# Designing a minibinder against a flavin reductase-like protein

How does a small protein grip a site that mixes an exposed strand edge, charged side chains and modest nonpolar patches? Backbone hydrogen bonds can line up two strands, but the side chains must also repay the cost of displacing water. That is the problem posed by our target, a flavin reductase-like domain-containing protein from Pseudomonadota. All structures and binding outcomes here are computed predictions, not measurements.

Target sequence: MSMIEAVRPHVACAAAVPAAAEPVSRDSFLSAMRQTASPVCVLTTHGDGQRMALTVSSFLSVSADPPLISVCINRNSRMCAAMTESGVFGVHMLSDDQSHIADCFAGRPKTGEAYDFSCVEWLDQGEGREPAMSGGAMSAECSVVSATDAGTHRLFIAAVTLLSTNDKRPLLYWNRLYGFPTHPADERS

Starting binder, 88 residues: SMRLVIEVYIKVIRAPYGRRRLRIEFIVYRKDDDGNLTKLQTTIFWFDIPDPTDEETAELAEEVREEYVDNYKEYDVEVEIILLPSDD

The predicted pose of the binder on its target:
């Protein structure tokens, strides 16, 4: 595929949008979205030589071949600017005993200061690499492939370039509360 | 029929392990009769490329402009390509 074919945008998406039904209200939308259960992740990157981290619940697996994930971030955030500038970020899926880390990087810690990187142990992975988070269900280094603005957010699609997993139960966010998955009991046992 | 302005920002950026990447940002605007612009969409792509020269980057920029003009002749489209300074 030529570089030009890979980058050709579709002007039709911006040029002509047929009349459509009115979108739902913001409040109705938010109420409905509380029904989704999402893994809680911390994003990491470097901006202007400084480490940055942000809790998100927008992580999504996109493709296995090639291995792609997505995250969606408020486009006015410093994290969005830093990820756009660098093109590289870490994504760290928290385990069910790490809600205090989620709160820290969401700017609402129960104890201590917000965004305090010492709230969790970080494992250096060498020069220029995003560190791995200790104790989570998964850590990945991601190289951004594309980004698109959608409403208030920027959607990043990225290739997974380094991956480690642990046998840990993931932390979930559902109905404005932290939780974790359980399996139905095996009725045949 | 809509008047569109497409700004294309092209930058060679630094990536891990001494690699270089090409970042291409497309910003689509609607242009009204007074010349005011309203941003409609931003899309950004990152490509791994072997160390491009300034001449190769400029040639790519011209190819991108030509492709837009050819593919969007049914629209009133202006395309402006801006080459940003490369990362060190």
């Amino acid at each position: 595929m030529s570089m030009i074919e890979a980058v050709r945008p579709h002007v039709a998406c911006a040029a002509a949008v047929p009349a459509a039904a009115e979108p739902v209200s913001r409040d109705s939308f938010l109420s409905a979205m509380r029904q989704t259960a999402s893994p809680v992740c911390v994003l990491t990157t470097h901006g202007d030589g400084q480490r940055m981290a942000l809790t998100v619940s927008s992580f999504l697996s996109v493709s296995a071949d090639p291995p792609l994930i997505s995250v969606c971030i408020n486009r006015n955030s410093r994290m969005c600017a830093a990820m756009t500038e660098s093109g590289v970020f870490g994504v760290h899926m928290l385990s069910d005993d790490q809600s205090h880390i989620a709160d820290c990087f969401a700017g609402r810690p129960k104890t201590g200061e917000a965004y305090d990187f010492s709230c969790v142990e970080w494992l250096d992975q060498g020069e220029g690499r995003e560190p791995a988070m200790s104790g989570g269900a998964m850590s990945a280094e991601c190289s951004v492939v594309s980004a698109t603005d959608a409403g208030t957010h920027r959607l990043f699609i990225a290739a997974v370039t380094l991956l480690s997993t642990n046998d840990k139960r993931p932390l979930l966010y559902w109905n404005r509360l932290y939780g974790f998955p359980t399996h139905p009991a095996d009725e045949r046992s | 029929s809509m008047r569109l302005v497409i700004e294309v920002y092209i930058k060679v950026i630094r990536a891990p392990y001494g690699r270089r990447r090409l970042r291409i940002e497309f910003i689509v605007y609607r242009k009204d009769d007074d010349g005011n612009l309203t941003k409609l969409q931003t899309t950004i792509f990152w490509f791994d490329i072997p160390d491009p020269t300034d001449e190769e980057t400029a040639e790519l920029a011209e190819e991108v402009r030509e492709e837009y003009v050819d593919n969007y002749k049914e629209y009133d489209v202006e395309v402006e390509i801006i080459l940003l300074p490369s990362d060190d």

In the starting model, the binder's third strand pairs with the target: binder T42, I44 and W46 make backbone hydrogen bonds to target D149, A147 and V145. Mutations always refer to the binder, and each variant is compared with the parent sequence, the best design so far.

## 1. V28→I/F45→D

Does V28→I/F45→D make the modelled binder stickier?

Result: No, it is predicted to be less sticky. On strand 3, binder F45 rests against target S146, whereas aspartate only grazes target V145 and S146. Strand 2's position 28 loses a faint contact with target A14, and the binder shifts. Trading a ring for a small, water-loving charge may be the problem.

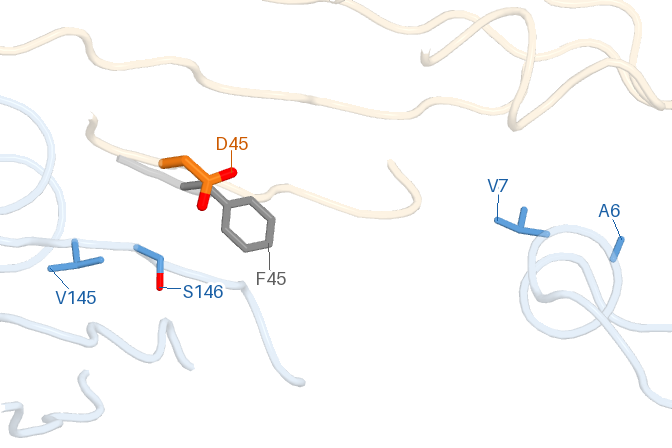
F45→D, with the old side chain gray, the new one orange, and target A6, V7, V145 and S146 blue. These views use one predicted model apiece and draw its polar contacts as dashes; a bond that most other predictions lack is treated as absent in the text.

## 2. Y17→W/I44→F

Judge the Y17→W/I44→F variant: does predicted binding drop?

Result: No, it climbs. On strand 3, F44 keeps its backbone bond and adds packing against target T84, A147 and R154. Loop residue W17 moves its hydrogen bond from target R129 to E141, while lying against both and target T161. Larger aromatic surfaces plausibly help, although the binder also repositions and neither mutation is tested alone. Both enter the parent sequence.

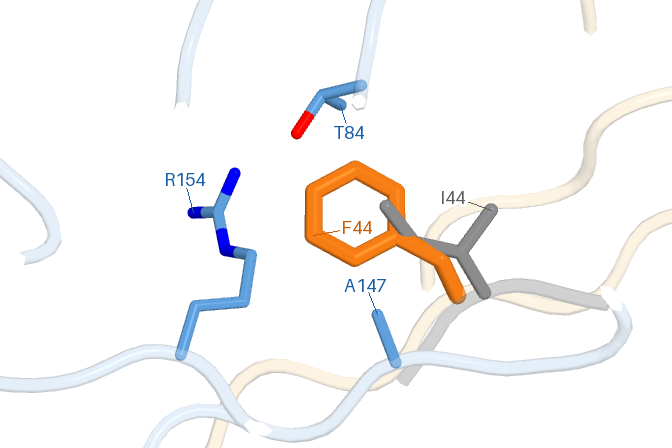
I44→F beside target T84, A147 and R154.

## 3. F45→M/F47→K

Does F45→M/F47→K cost us any predicted binding?

Result: Yes, binding is lost. In the parent sequence, binder F45 meets target V11 and S146, and its strand neighbor F47 meets target P9. Both replacements settle against target V7 as the binder moves. Flexible chains may support this target loop less well than rings.

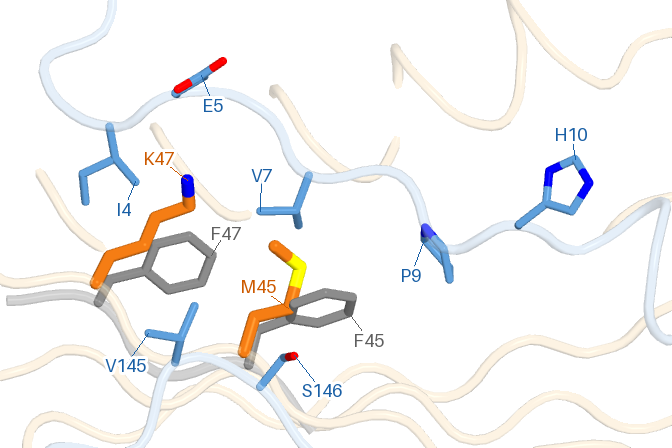
F45→M/F47→K with target V7, P9 and S146.

## 4. R23→M/F45→L

Is R23→M/F45→L worth pursuing for binding?

Result: No, it is predicted to bind worse. On strand 2, binder R23 forms a salt bridge with target E85 and a hydrogen bond to the target T84 backbone. Uncharged methionine makes neither. Binder L45 also trades target V11 and S146 for P9, so either mutation could contribute.

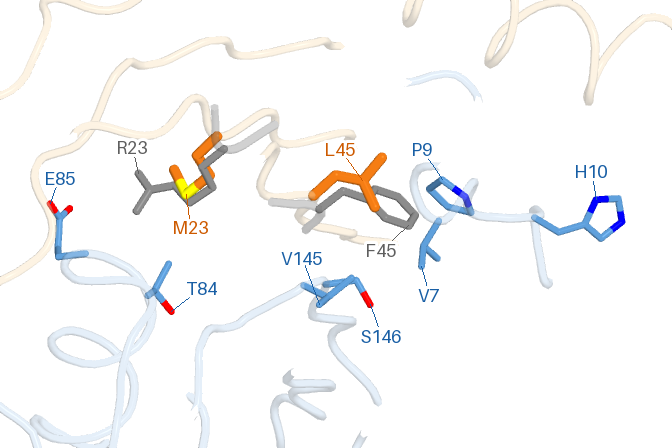
R23→M/F45→L with target P9, T84, E85 and S146.

## 5. F44→S/V64→A

Does F44→S/V64→A make the binder stickier in the model?

Result: No, it comes out less sticky. Serine preserves the backbone bond to target A147 but gives up the ring's packing against target T84, A147 and R154. Helix position 64 only brushes target V11 either way, making the missing ring the likelier cause.

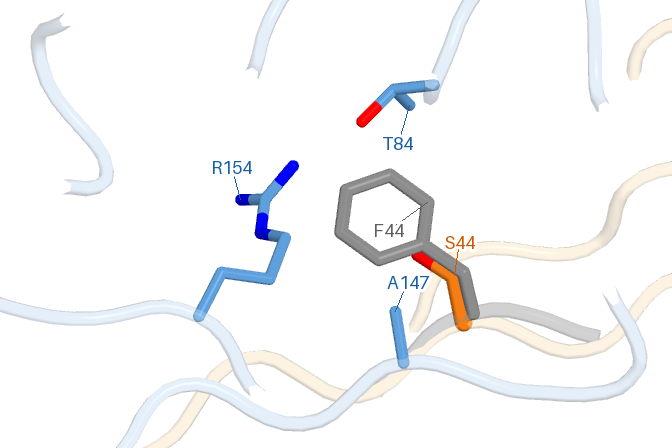
F44→S beside target T84, A147 and R154.

## 6. R14→H/L60→E

Judge R14→H/L60→E: does computed binding drop?

Result: No, it holds about steady. Position 14 on strand 1 has no lasting target contact before or after. Helix residue L60 leans on target I4 and glutamate does not, suggesting that this contact is dispensable. The parent sequence stays unchanged.

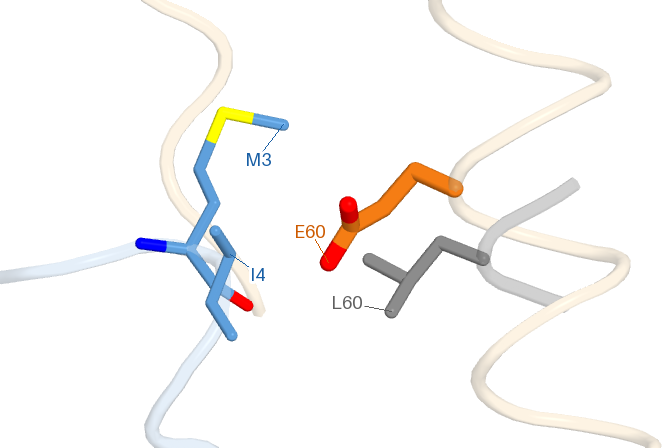
L60→E with target M3 and I4.

## 7. R21→H/F44→H

Does R21→H/F44→H cost us anything in predicted binding?

Result: Yes, a great deal. From strand 2, binder R21 hydrogen-bonds to target S143 and the backbones of target G87 and V144. Histidine, probably too short, loses all these bonds. Binder H44 retains strand pairing but loses phenylalanine's packing, so a smaller, polar ring seems a poor substitute.

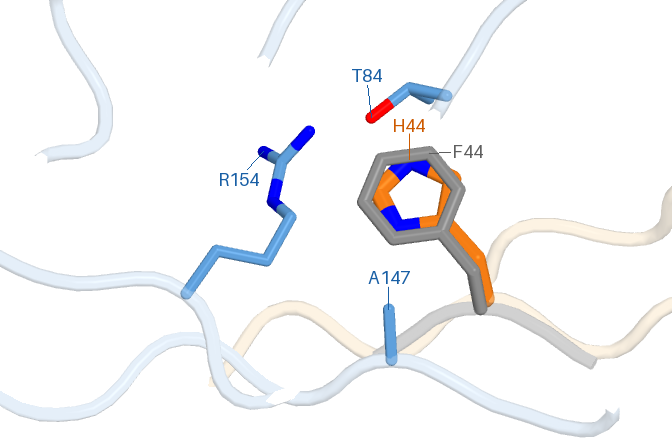
F44→H beside target T84, A147 and R154.

## 8. R21→K/W46→F

Is the R21→K/W46→F variant worth pursuing for binding?

Result: Yes, it is predicted to bind better. Binder K21 still hydrogen-bonds to target S143 and the V144 backbone, and now rests against target G87 instead of bonding to it. On strand 3, F46 covers target T84, G87, V144 and V145, giving up tryptophan's reach to S146 and A147. The smaller pair may fit more comfortably around target G87, though their contributions are not separated. Both join the parent sequence.

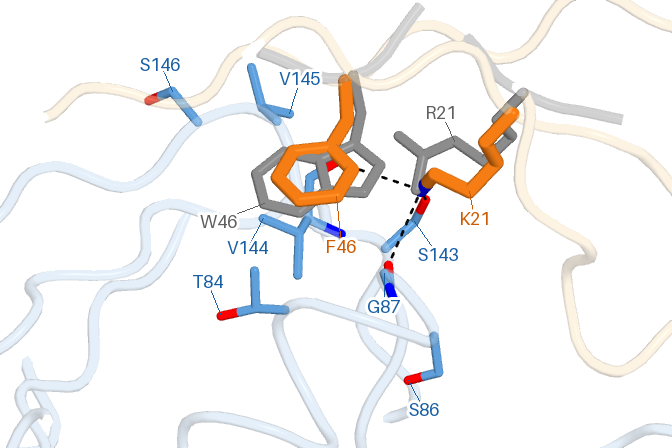
R21→K/W46→F with target T84, G87, S143, V144 and V145.

## 9. K21→N/F45→L

Does K21→N/F45→L make the modelled binder stickier?

Result: No, it is expected to be less sticky. Asparagine loses lysine's contacts with target G87, S143 and V144, probably for lack of reach. Binder L45 moves from target P9 and S146 to V7, and the whole binder shifts, which complicates the explanation.

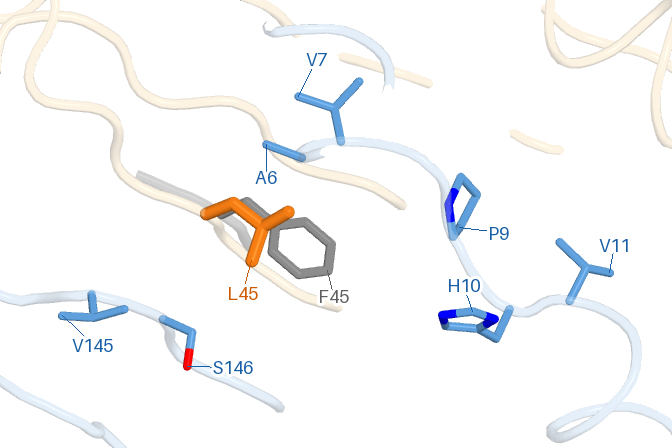
F45→L with target V7, P9 and S146.

## 10. P16→L/F46→R

Judge the P16→L/F46→R variant: does predicted binding drop?

Result: Yes, it drops sharply. The binder loop loses proline's contact with target V88. Binder R46 gains a hydrogen bond to the target T84 backbone but stops packing against target T84, V144 and V145, and the binder moves. A charged group probably suits this largely nonpolar patch poorly.

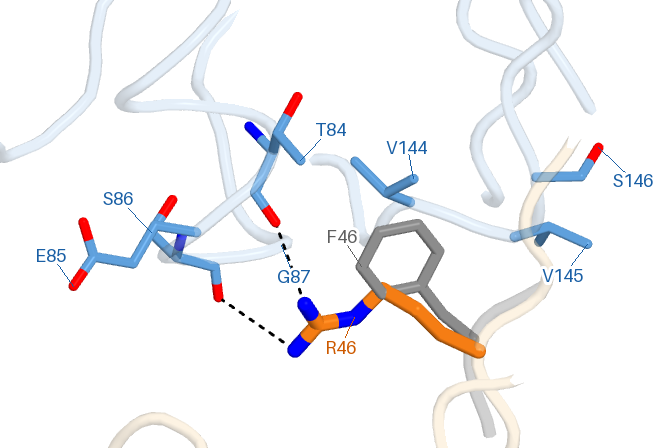
F46→R with target T84, G87, V144 and V145.

## 11. R23→Y/F47→W

Does R23→Y/F47→W cost us any computed binding?

Result: Yes, the loss is large. Tyrosine only skims target T84, losing arginine's hydrogen bond there and its salt bridge to target E85. Binder W47 reaches target M3, A6 and V7, where F47 had no stable contact in this parent sequence. Added nonpolar contact apparently cannot replace the polar links.

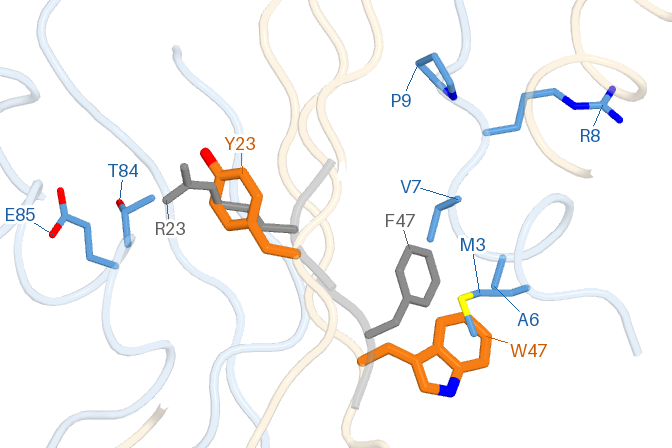
R23→Y/F47→W with target M3, A6, V7, T84 and E85.

## 12. I13→Y/Y72→V

Is I13→Y/Y72→V worth pursuing for binding?

Result: No, it is predicted to bind far worse. On strand 1, Y13 presses against target S86, which isoleucine only brushed, while helix position 72 lets go of target C13. Binder K21 also loses its bond to target V144, and binder F46 its packing against target V145. The new tyrosine may crowd these neighbors, though the lost helix contact could matter too.

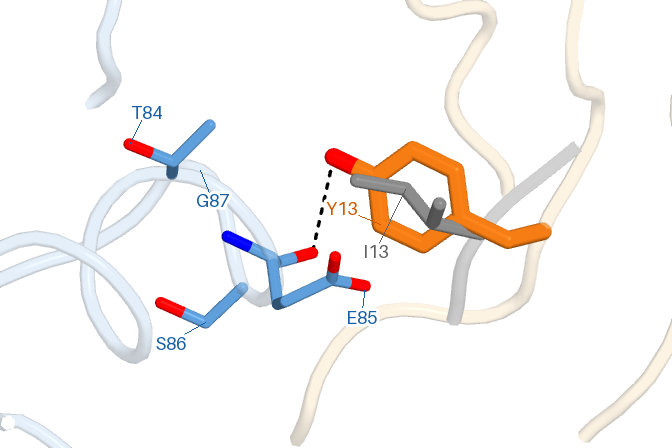
I13→Y beside target T84, E85, S86 and G87.

## 13. P16→G/R23→F

Does P16→G/R23→F make the binder stickier in the model?

Result: No, it comes out less sticky. Glycine keeps only a trace of proline's contact with target V88 and may loosen the loop. Binder F23 lies against target T84 but cannot reproduce arginine's hydrogen bond or salt bridge. The binder also changes position.

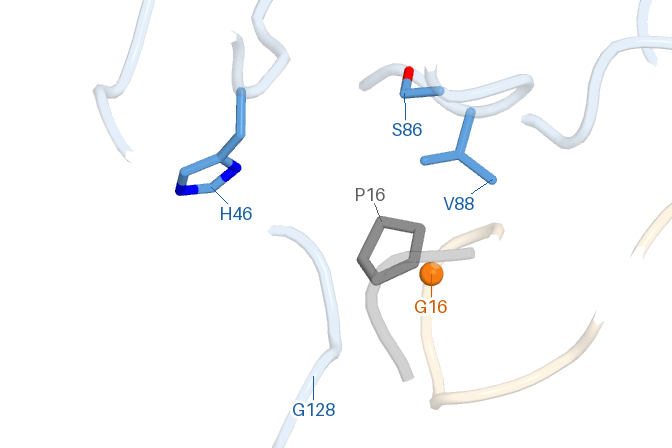
P16→G with target H46, S86, V88 and G128.

## 14. F45→V/F46→W

Judge F45→V/F46→W: does computed binding drop?

Result: Yes, it drops. Valine loses the ring's packing against target P9 and S146. Restoring tryptophan extends binder position 46 over target S146 and A147, but that wider footprint does not rescue the variant. Either mutation could be responsible.

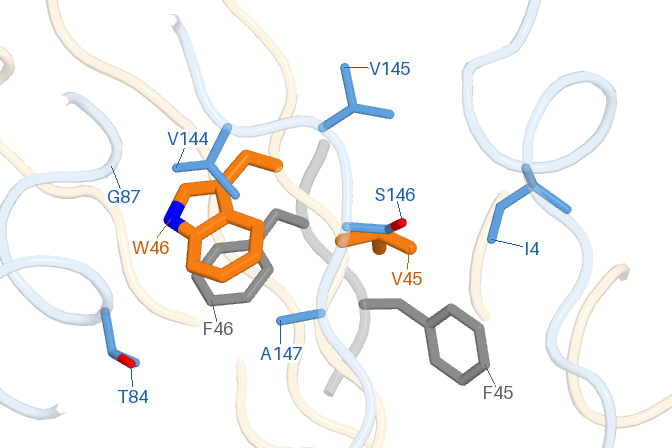
F45→V/F46→W with target T84, G87, V144, S146 and A147.

## 15. K11→R/R23→N

Does K11→R/R23→N cost us anything in predicted binding?

Result: Yes, a lot is lost. Short, neutral N23 holds neither target T84 nor E85. On strand 1, R11 loses even lysine's glancing contact with target E85. An arginine there does not seem to stand in for one at position 23.

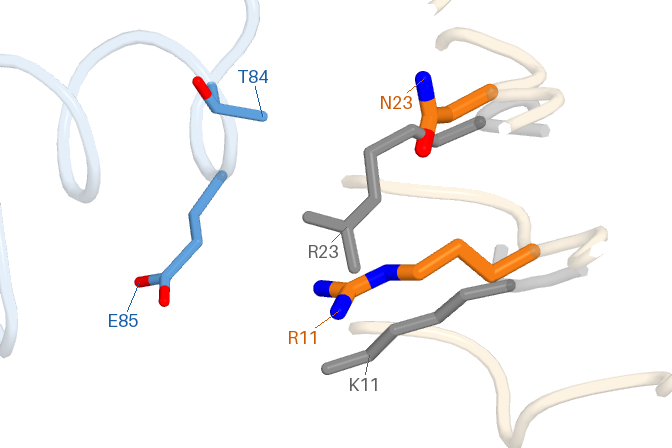
K11→R/R23→N with target T84 and E85.

## 16. K21→R/N71→Q

Is the K21→R/N71→Q variant worth pursuing for binding?

Result: No, it is predicted to bind worse. Arginine regains its hydrogen bond to the target G87 backbone in place of lysine's packing. Helix position 71 loses touch with target A12, and the binder shifts. This fits a preference for lysine, but the helix mutation could equally explain it.

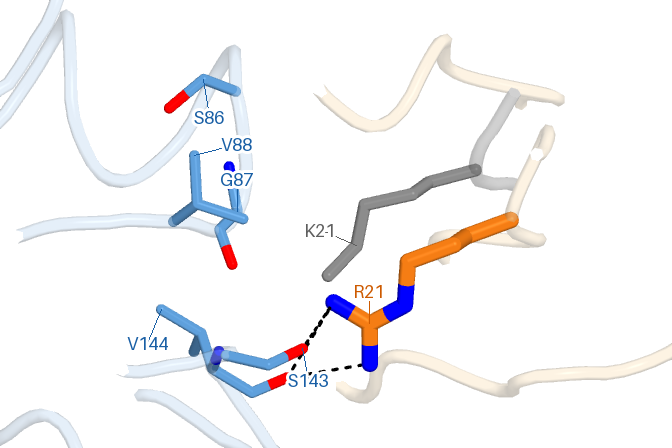
K21→R beside target G87, S143 and V144.

## 17. I13→V/F46→M

Does I13→V/F46→M make the modelled binder stickier?

Result: No, it is expected to be less sticky. Binder M46 still covers target G87 and V144, but not T84 or V145. Binder V13 grazes only target E85, and binder K21 loses its bond to target V144. A flat ring may fill this patch better than a flexible chain.

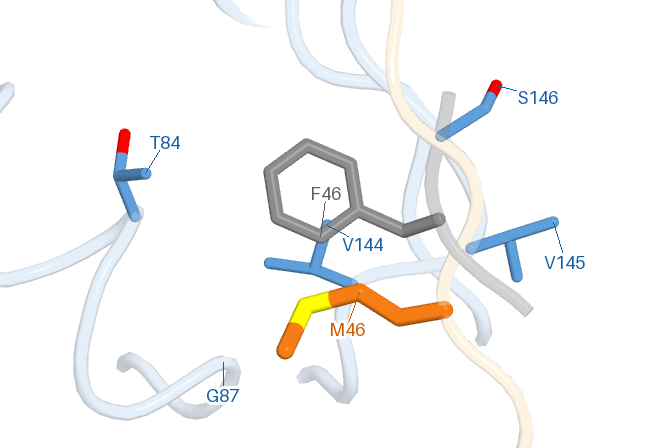
F46→M with target T84, G87, V144 and V145.

## What this target wants from a binder

The best design is variant 8, carrying Y17→W/R21→K/I44→F/W46→F. It is predicted to bind far better than the start, with a confidently modelled interface.

Final sequence: SMRLVIEVYIKVIRAPWGRRKLRIEFIVYRKDDDGNLTKLQTTFFFFDIPDPTDEETAELAEEVREEYVDNYKEYDVEVEIILLPSDD

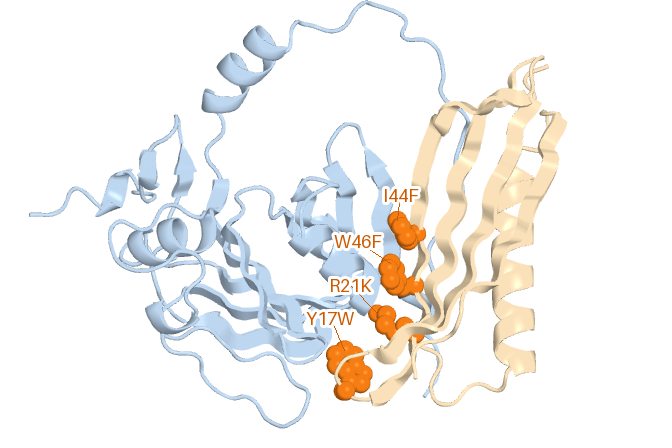
The final complex, with the target pale blue, the binder pale orange and side chains that differ from the start as orange spheres.

The predictions favor a binder strand whose positions 42, 44 and 46 pair with target D149, A147 and V145, with phenylalanines at 44, 45 and 46 supplying the packing. They also favor two long, positive side chains on the neighboring strand: K21 reaching target S143 and V144, and R23 reaching target T84 and E85.

Around this center, binder P16 rests on target V88, and binder N71 and Y72 on target A12 and C13. Binder W17 arrives in an improved variant, but its contacts vary between models, so its role is uncertain.

Because mutations come in pairs, each single-position preference is an inference. Still, the predictions argue against small or polar residues at 44, charged or nonaromatic ones at 45 and 46, and shorter or neutral replacements for K21 and R23. They favor keeping the aromatic packing and the polar links together.